An exposed strand edge poses a chemical problem for a binder: its backbone needs hydrogen-bond partners, while the hydrophobic side chains beside it need cover from water. The site here, on a ParE-like toxin domain-containing protein from Candidatus Uhrbacteria, combines such a strand with a nearby helix and loop. All structures and binding effects below are a model's predictions, and none has been measured.

The target sequence is: MKIIIASSFDRDYQKLPQELQRVADKQIELLSADLAHPSLRLKKLGGHAHTWEIRISKGYRILIEFEGSTMILYRVGPHNITRRPV

The starting antibody Fv is: VH: QVQLVQSGAEVKKPGSSVKVSCKASGGTFKGYFISWVRQAPGQGLEWMGWIIHIIGNLNYAQKFQGRVIITADESSNTAYMELNSLKSEDTAVYYCAKLVFIVARQNPKGSGAFLDIWGQGTMVTVSS VL: DIVLTQTPLSLPVSLGDQASISCRSSQSFPGFDGNNFLHWYLQKPGQSPKLLIYKTSNRASGVPDRFSGSGSGTDFTLKISRVEAEDLGVYFCSQSYQDYPSTFGAGTKLELK

Here is the predicted structure of the unmutated complex.
Amino acid sequence: MKIIIASSFDRDYQKLPQELQRVADKQIELLSADLAHPSLRLKKLGGHAHTWEIRISKGYRILIEFEGSTMILYRVGPHNITRRPV
Amino acid sequence: QVQLVQSGAEVKKPGSSVKVSCKASGGTFKGYFISWVRQAPGQGLEWMGWIIHIIGNLNYAQKFQGRVIITADESSNTAYMELNSLKSEDTAVYYCAKLVFIVARQNPKGSGAFLDIWGQGTMVTVSS
Amino acid sequence: DIVLTQTPLSLPVSLGDQASISCRSSQSFPGFDGNNFLHWYLQKPGQSPKLLIYKTSNRASGVPDRFSGSGSGTDFTLKISRVEAEDLGVYFCSQSYQDYPSTFGAGTKLELK
């Protein structure tokens, strides 16, 4: 398993307020150690074959794609990003 | 603090199989990356494979491909490693351990892992 | 195919000594992320290995500050500033540069003179 942050994620991340950046960083650390940590609320997105999400705060999400044995964190932002995950 | 508790020592004949259990206590392993590592007497450490049950991901070291089966049972909070067609060279202590992954930026080769929490080990002796 | 060569294989010490253990990788760990790939474990007599240092220099939870890790490229070092009896055992370096943690050093036995 590899866990990588895509350049698209970095572009989203730079637009976040600093406090949300810190929360996102903490959630990524939890994700790297325990996919079932209760604060993550990991779930597969309905209607998407490869896309999962985790919660970073109320109304904010990280989008995850699994490609073989690679986990790709590719978006972060308001929950409406789940409508356009790719 | 989560602990990994393994099944007891086993003595096996060549050509048989062994199944070692690894149970999480003080938490759930459901989201864990469970790795299996062995150590022959007086030898170093050798990685065997891992499982991530929640996403159905499984990986075996090439040396063990075709002989090792790694599974998990969420209801019992237990991971298993089965090694088939045992030989005397398979005599070792078998460990389960929790992987923690290192997140990389844009470069997949920058991603790695380390073994955070280890089970106590299970001695498997293969002799006639 | 990454080989980790530990030196020395045996390190006799007196309690209170400084100890230094080397791990050399057959391949350089490239780039800014090079520190991500080298880890240290301690296996005390009769026990399982335990994580000691991860990502070259980060102490695992509960590891005293007398332990420090350093290095880059191919050359990595674990130092113990003042050896205590509880520090005795076998120290392994490990690399995770490849997709799997596929290699460990042969170990360095820290033992009393």

Heavy- and light-chain residues carry the prefixes H: and L:, and target residues carry none. Numbering is sequential along each chain. At the start, CDR-H3 pairs with the strand backbone at Ile3 and Ile5, while CDR-H1 and CDR-H2 gather around Met1 and the stretch from Ala33 to Ala36. Each round is compared with the working design, the best so far.

## Round 1

Asparagine in place of H:Ile54, with arginine in place of H:Leu99, is predicted to be severely damaging. H:Ile54 packs against Leu35, while H:Leu99 only grazes Ser32 and Ala33. Both replacements trade hydrocarbon for polar groups that are costly to bury, a plausible cause, but the variant has no reliable pose to inspect.

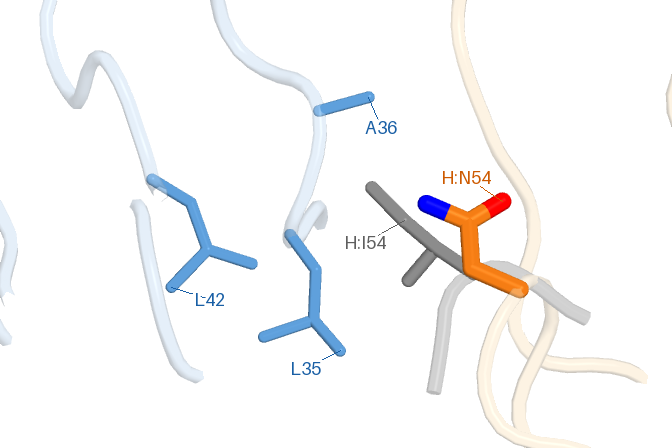
Asparagine in place of H:Ile54, overlaid on the earlier pose near Leu35, Ala36 and Leu42, with the old side chain gray, the new one orange and target residues blue. Here and below, any dashes link polar atoms that lie close in one sampled model; the text counts only contacts that most of the models share.

## Round 2

With leucine in place of both H:Lys98 and H:Lys109, predicted binding is weaker. H:Lys98 donates a hydrogen bond to the Ala33 backbone, which a leucine side chain cannot do, and H:Lys109 only brushes Lys2. The missing donor may matter, although the variant's placement is too uncertain to tell.

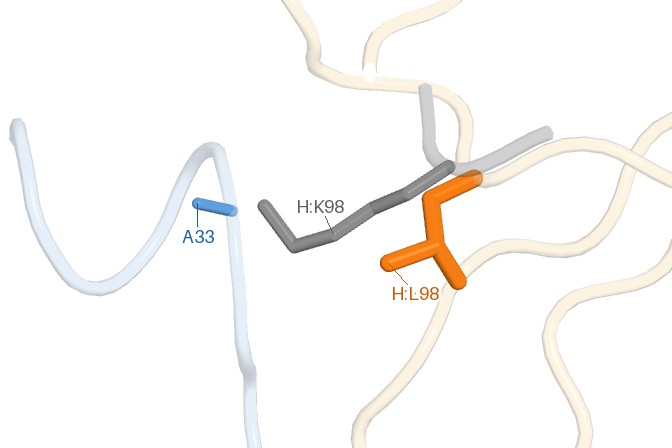
Leucine in place of H:Lys98, beside Ala33.

## Round 3

Proline in place of H:Val103, with serine in place of H:Asn107, is predicted to be advantageous. Proline keeps valine's packing on Ile3 and Ile5 but loses Ile28, and serine, like asparagine, hardly reaches Ile4. These contacts do not explain the gain, though proline may help hold the loop in its binding shape. Both replacements enter the working design.

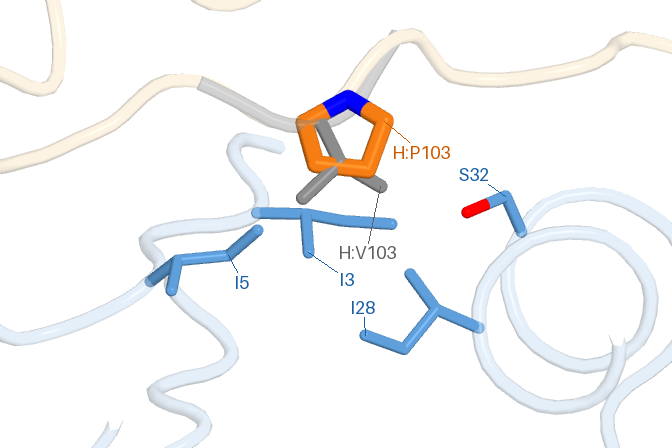
Proline in place of H:Val103, among Ile3, Ile5, Ile28 and Ser32.

## Round 4

The variant with lysine in place of H:Tyr32 and glutamine in place of H:Ala104 outperforms the working design in silico. Lysine lies against Asp34, as tyrosine does, and adds a salt bridge. Glutamine preserves the backbone hydrogen bonds to Ile3 and Ile5.

Elsewhere, H:Pro103 reaches Ile28 and H:Ile55 gains packing on Leu35, while H:Lys98 loses its bond to Ala33, and H:Pro108 and H:Ser111 lose packing on the strand. With so much shifting, neither replacement can take the credit alone. Both are carried forward.

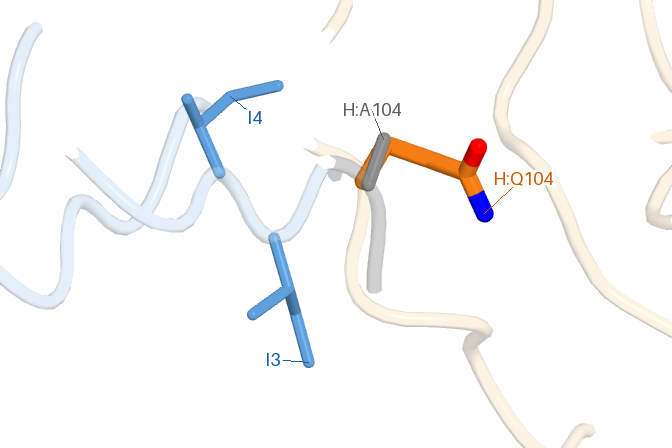
Glutamine in place of H:Ala104, beside Ile3 and Ile4.

## Round 5

For tryptophan in place of H:Phe101 and leucine in place of L:Pro30, the predicted effect is negative. Tryptophan retains the packing on Met1 and Ile3 and the backbone bond to Ser32, and L:30 has no lasting target contact in either form. However, H:Phe33 leaves Ser32 and Ala33, and H:Ile52 moves from Met1 to Leu35. The larger ring may disturb its neighbours.

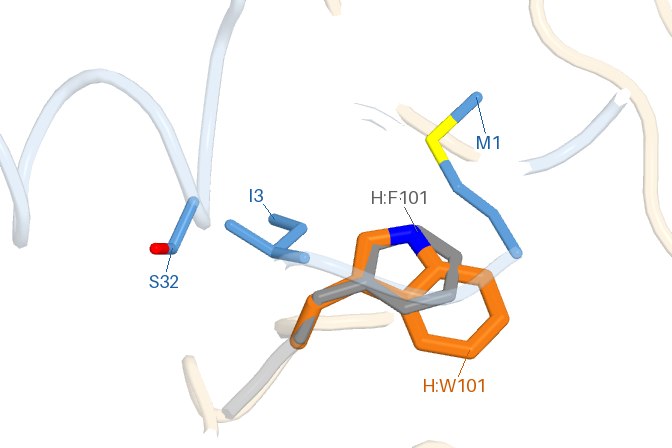
Tryptophan in place of H:Phe101, with Met1, Ile3 and Ser32.

## Round 6

Leucine in place of both H:Thr28 and H:Lys32 is predicted to be tolerated, with little net change. H:Leu32 still packs on Asp34 without the salt bridge, H:Leu28 comes just within reach of that aspartate, and H:Pro103 loses Ser32. The charge pair seems dispensable, perhaps because water competes for it. The working design keeps threonine and lysine.

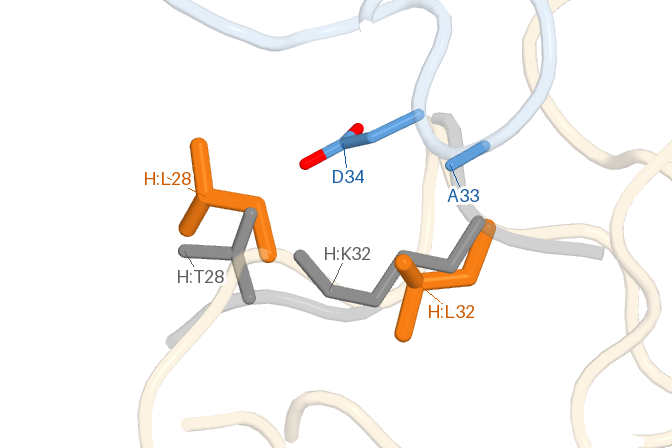
Leucine in place of H:Lys32 and H:Thr28, near Ala33 and Asp34.

## Round 7

Valine in place of H:Ile52, together with methionine in place of H:Phe101, is predicted to destabilize the complex. Valine contacts Leu35 instead of Met1. Methionine keeps phenylalanine's contacts and engages Ser32 further, H:Asn57 bonds to the Gly68 backbone, and L:Asp99 forms a salt bridge with Lys2. Yet H:Phe33 again loses Ser32 and Ala33, suggesting that added polar contacts do not make up for disturbed packing.

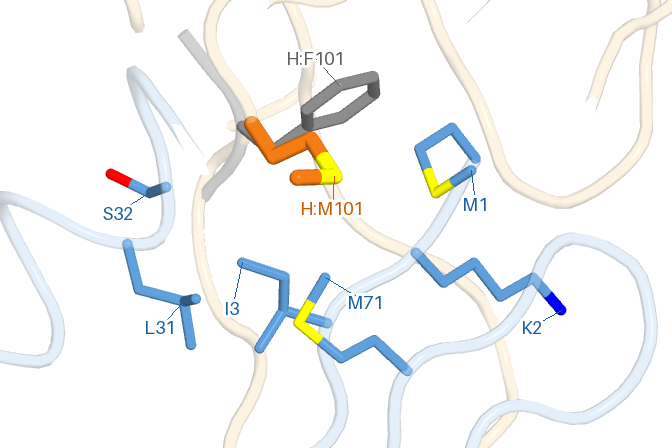
Methionine in place of H:Phe101, with Met1, Ile3, Ser32 and their neighbours.

## Round 8

Predicted binding is much weaker with glutamine in place of H:Phe33 and leucine in place of H:Ile102. The phenyl ring spans Met1, Ser32, Ala33 and Leu35, whereas glutamine offers hydrogen bonds to the backbone of Ala33 and Leu35. H:102 stays at the fringe of Ile3, and H:Ile54 gains Leu42. Losing the ring's broad nonpolar face is the likelier cause.

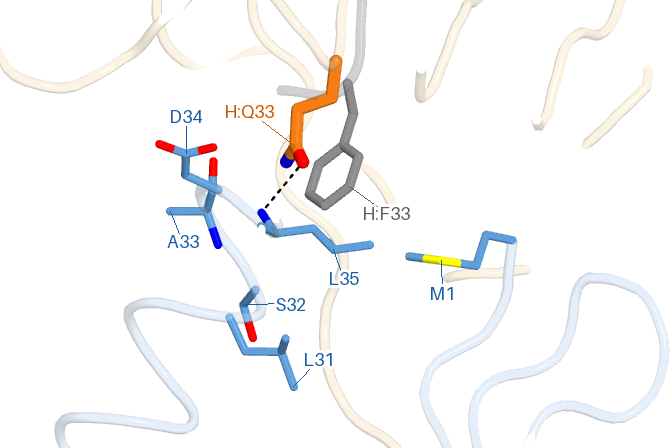
Glutamine in place of H:Phe33, with Met1 and the stretch from Leu31 to Leu35.

## Round 9

A design with tyrosine in place of H:Arg105 and arginine in place of L:Tyr100 underperforms badly in silico. H:Tyr105 still packs on Ile5 but cannot form arginine's salt bridge with Asp10. On the light chain, the hydrogen bond to the Met1 backbone disappears. Either loss could matter, and new contacts from H:Gln106 to Ser7 and H:Ser111 to Met1 do not compensate.

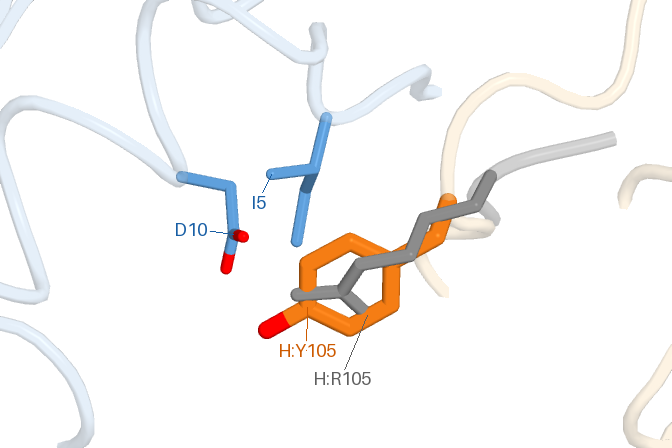
Tyrosine in place of H:Arg105, beside Ile5 and Asp10.

## Round 10

Leucine in place of H:Lys32, now with glycine in place of H:Lys109, leaves predicted binding about the same. Leucine again rests on Asp34 without a salt bridge. The glycine backbone bonds to Lys2 as H:Pro108 loses its own bond there, and H:Ile55 slips off Leu35. Neither lysine appears essential, though both remain in the working design.

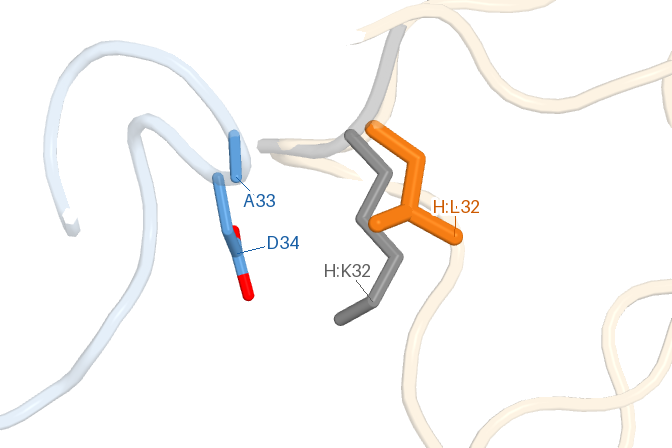
Leucine in place of H:Lys32, beside Ala33 and Asp34.

## Round 11

Alanine in place of H:Pro103 and valine in place of H:Pro108 are together predicted to be damaging. Alanine keeps Ile3 and Ile5 but falls short of Ile28 and Ser32, while valine preserves the backbone bond to Lys2. H:Phe33 loses Ser32 and H:Ile55 loses Leu35, although H:Ser111 bonds to Met1. Thinner packing and a more flexible loop may both contribute.

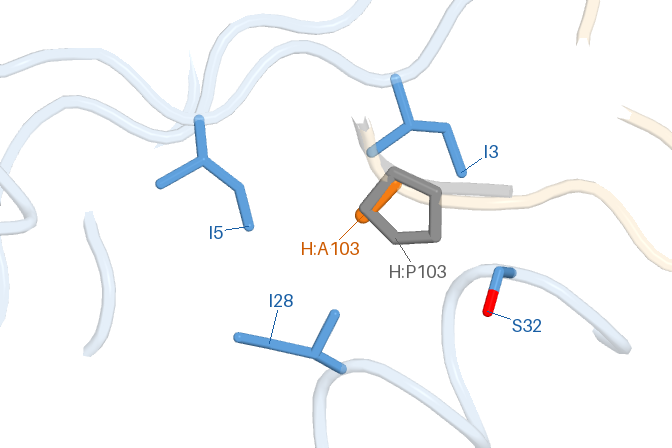
Alanine in place of H:Pro103, among Ile3, Ile5, Ile28 and Ser32.

## Round 12

With isoleucine in place of H:Phe33 and aspartate in place of H:Lys109, the design underperforms in silico. Isoleucine merely skims Leu35 and gives up the ring's other contacts. H:109 remains marginal to Lys2 despite the reversed charge. Hydrophobicity alone seems insufficient at H:33, where a short, branched side chain lacks the reach of a flat ring.

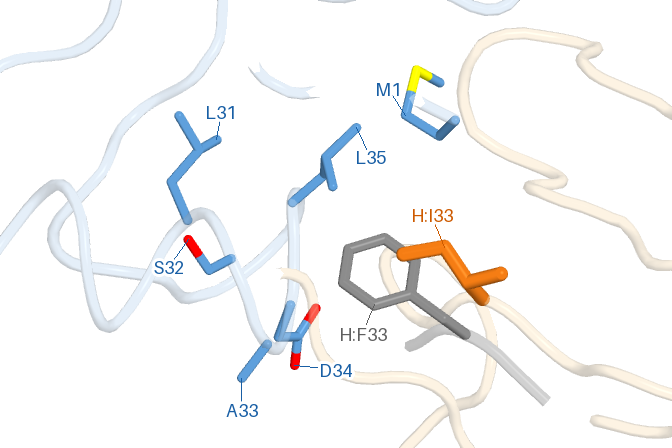
Isoleucine in place of H:Phe33, with Met1 and the stretch from Leu31 to Leu35.

## Round 13

The predicted effect of tyrosine in place of H:Phe101 and lysine in place of H:Arg105 is strongly negative. No dependable pose emerges. Tyrosine could bring a hydroxyl into the nonpolar contact with Met1 and Ile3, and lysine keeps the charge that suits Asp10 but lacks arginine's reach and forked hydrogen bonding. Either explanation is tentative.

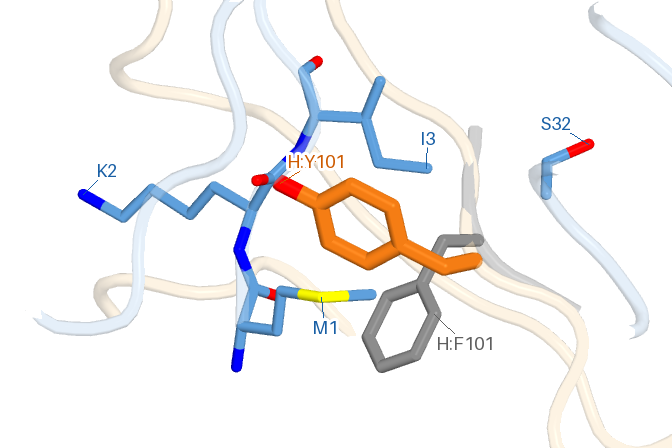
Tyrosine in place of H:Phe101, overlaid on the earlier pose near Met1, Lys2, Ile3 and Ser32.

## Round 14

Arginine in place of H:Phe33, with leucine in place of H:Gln104, is predicted to destabilize the complex severely. The variant cannot be placed with confidence. H:104 binds the strand through its backbone, which leucine could in principle still do. Suspicion falls more on arginine, which puts a charge where the ring covers Met1 and Leu35.

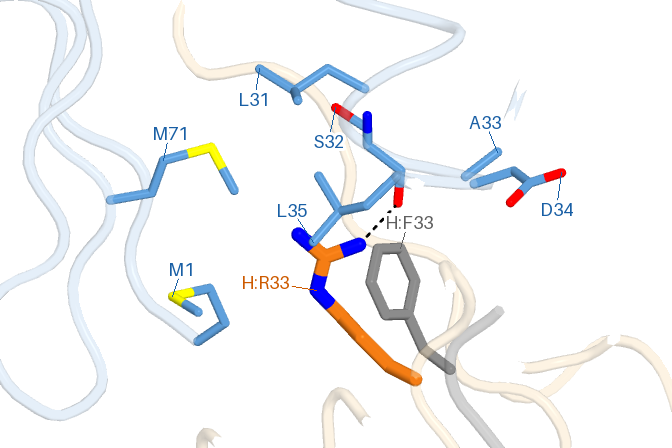
Arginine in place of H:Phe33, with Met1, Leu31 to Leu35 and Met71.

## Round 15

Isoleucine in place of H:Asn57 and asparagine in place of L:Tyr100 give weaker predicted binding. Isoleucine turns a glancing contact with Ser69 into packing, but the short asparagine loses tyrosine's bond to the Met1 backbone. H:Phe33 leaves Ser32 and Ala33, and H:Ile52 leaves Met1. These losses seem to outweigh new bonds from H:Phe101 to Ser32 and H:Ser111 to Met1.

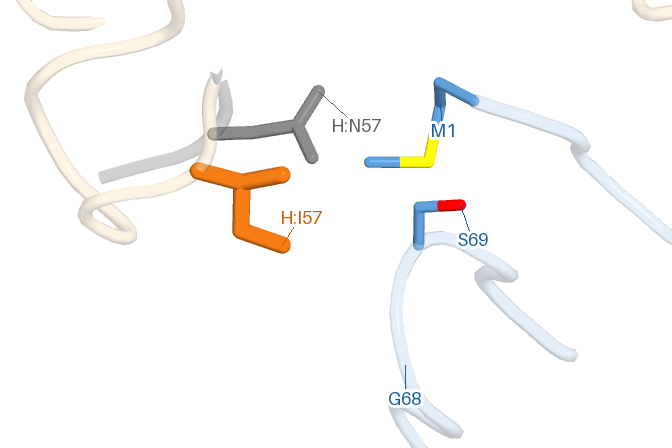
Isoleucine in place of H:Asn57, near Met1, Gly68 and Ser69.

## Round 16

Arginine in place of H:Gly31, with threonine in place of H:Gly110, is predicted to be highly damaging. Arginine packs on Leu35 but forfeits glycine's backbone hydrogen bond to it. H:Lys30, H:Lys32 and H:Ile55 also lose their packing, suggesting that a bulky side chain pushes this region away. H:110 stays peripheral to Lys2, and new bonds from H:Lys109 and H:Ser111 to the strand's start do not offset the loss.

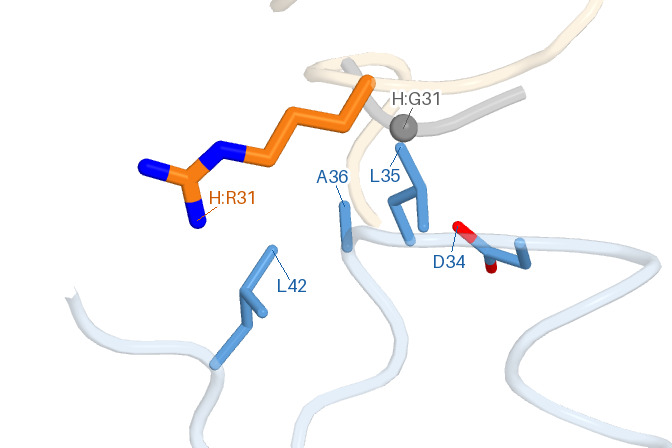
Arginine in place of H:Gly31, near Asp34, Leu35, Ala36 and Leu42.

## Round 17

With leucine in place of H:Ile52 and aspartate in place of H:Asn57, predicted binding is weaker. Leucine only grazes the Met1 that isoleucine packs against, and H:57 remains a marginal contact. H:Trp50 also loses Met1 and H:Phe33 loses Ser32 and Ala33, although H:Ser111 bonds to Met1. As with valine, a small change of shape at H:52 may unsettle the cluster.

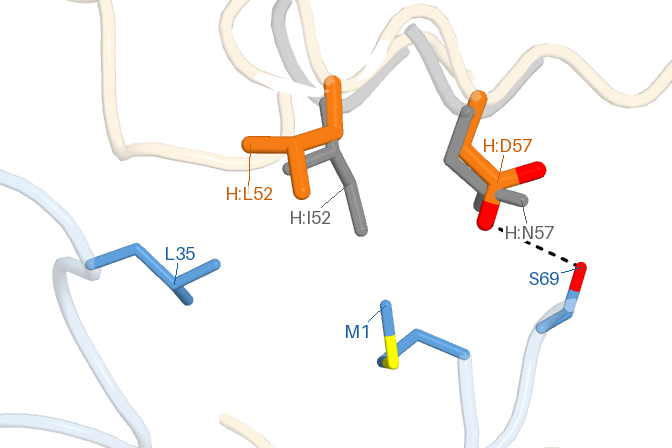
Leucine in place of H:Ile52 and aspartate in place of H:Asn57, near Met1, Leu35 and Ser69.

## The resulting design

The best design is the one from round 4, carrying H:Lys32, H:Pro103, H:Gln104 and H:Ser107. It far outperforms the start in silico, and its modelled interface is moderately confident.

Its sequence is: VH: QVQLVQSGAEVKKPGSSVKVSCKASGGTFKGKFISWVRQAPGQGLEWMGWIIHIIGNLNYAQKFQGRVIITADESSNTAYMELNSLKSEDTAVYYCAKLVFIPQRQSPKGSGAFLDIWGQGTMVTVSS VL: DIVLTQTPLSLPVSLGDQASISCRSSQSFPGFDGNNFLHWYLQKPGQSPKLLIYKTSNRASGVPDRFSGSGSGTDFTLKISRVEAEDLGVYFCSQSYQDYPSTFGAGTKLELK

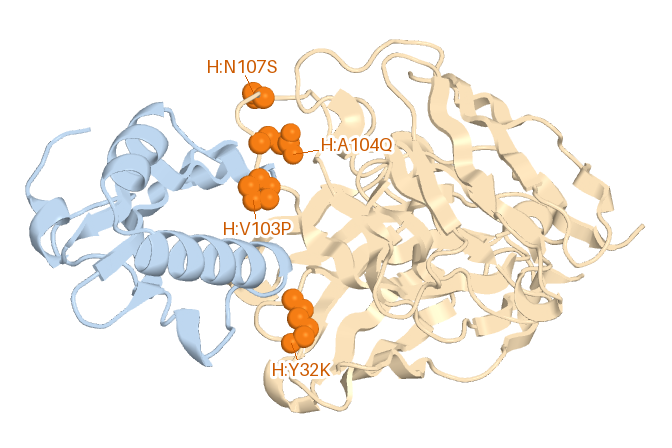
The final complex, with the target pale blue, the binder pale orange and side chains that differ from the start as orange spheres.

## What this target wants

Since every round pairs two replacements, preferences at single positions are inferences. The predictions favor backbone pairing from H:104 to Ile3 and Ile5, flanked by proline at H:103 reaching toward Ile28 and arginine at H:105 meeting Asp10. Around Met1 and the Ser32 to Leu35 stretch, they favor closely fitted nonpolar side chains: phenylalanine at H:33 and H:101, and isoleucine at H:52 and probably H:54. Glycine at H:31 and tyrosine at L:100 supply hydrogen bonds to the target backbone.

There appears to be more freedom at H:32, where lysine and leucine fare alike, and at peripheral H:109. The predictions argue against polar or charged groups in the hydrophobic cluster, reshaping its side chains, adding bulk at H:31, or giving up the arginine at H:105.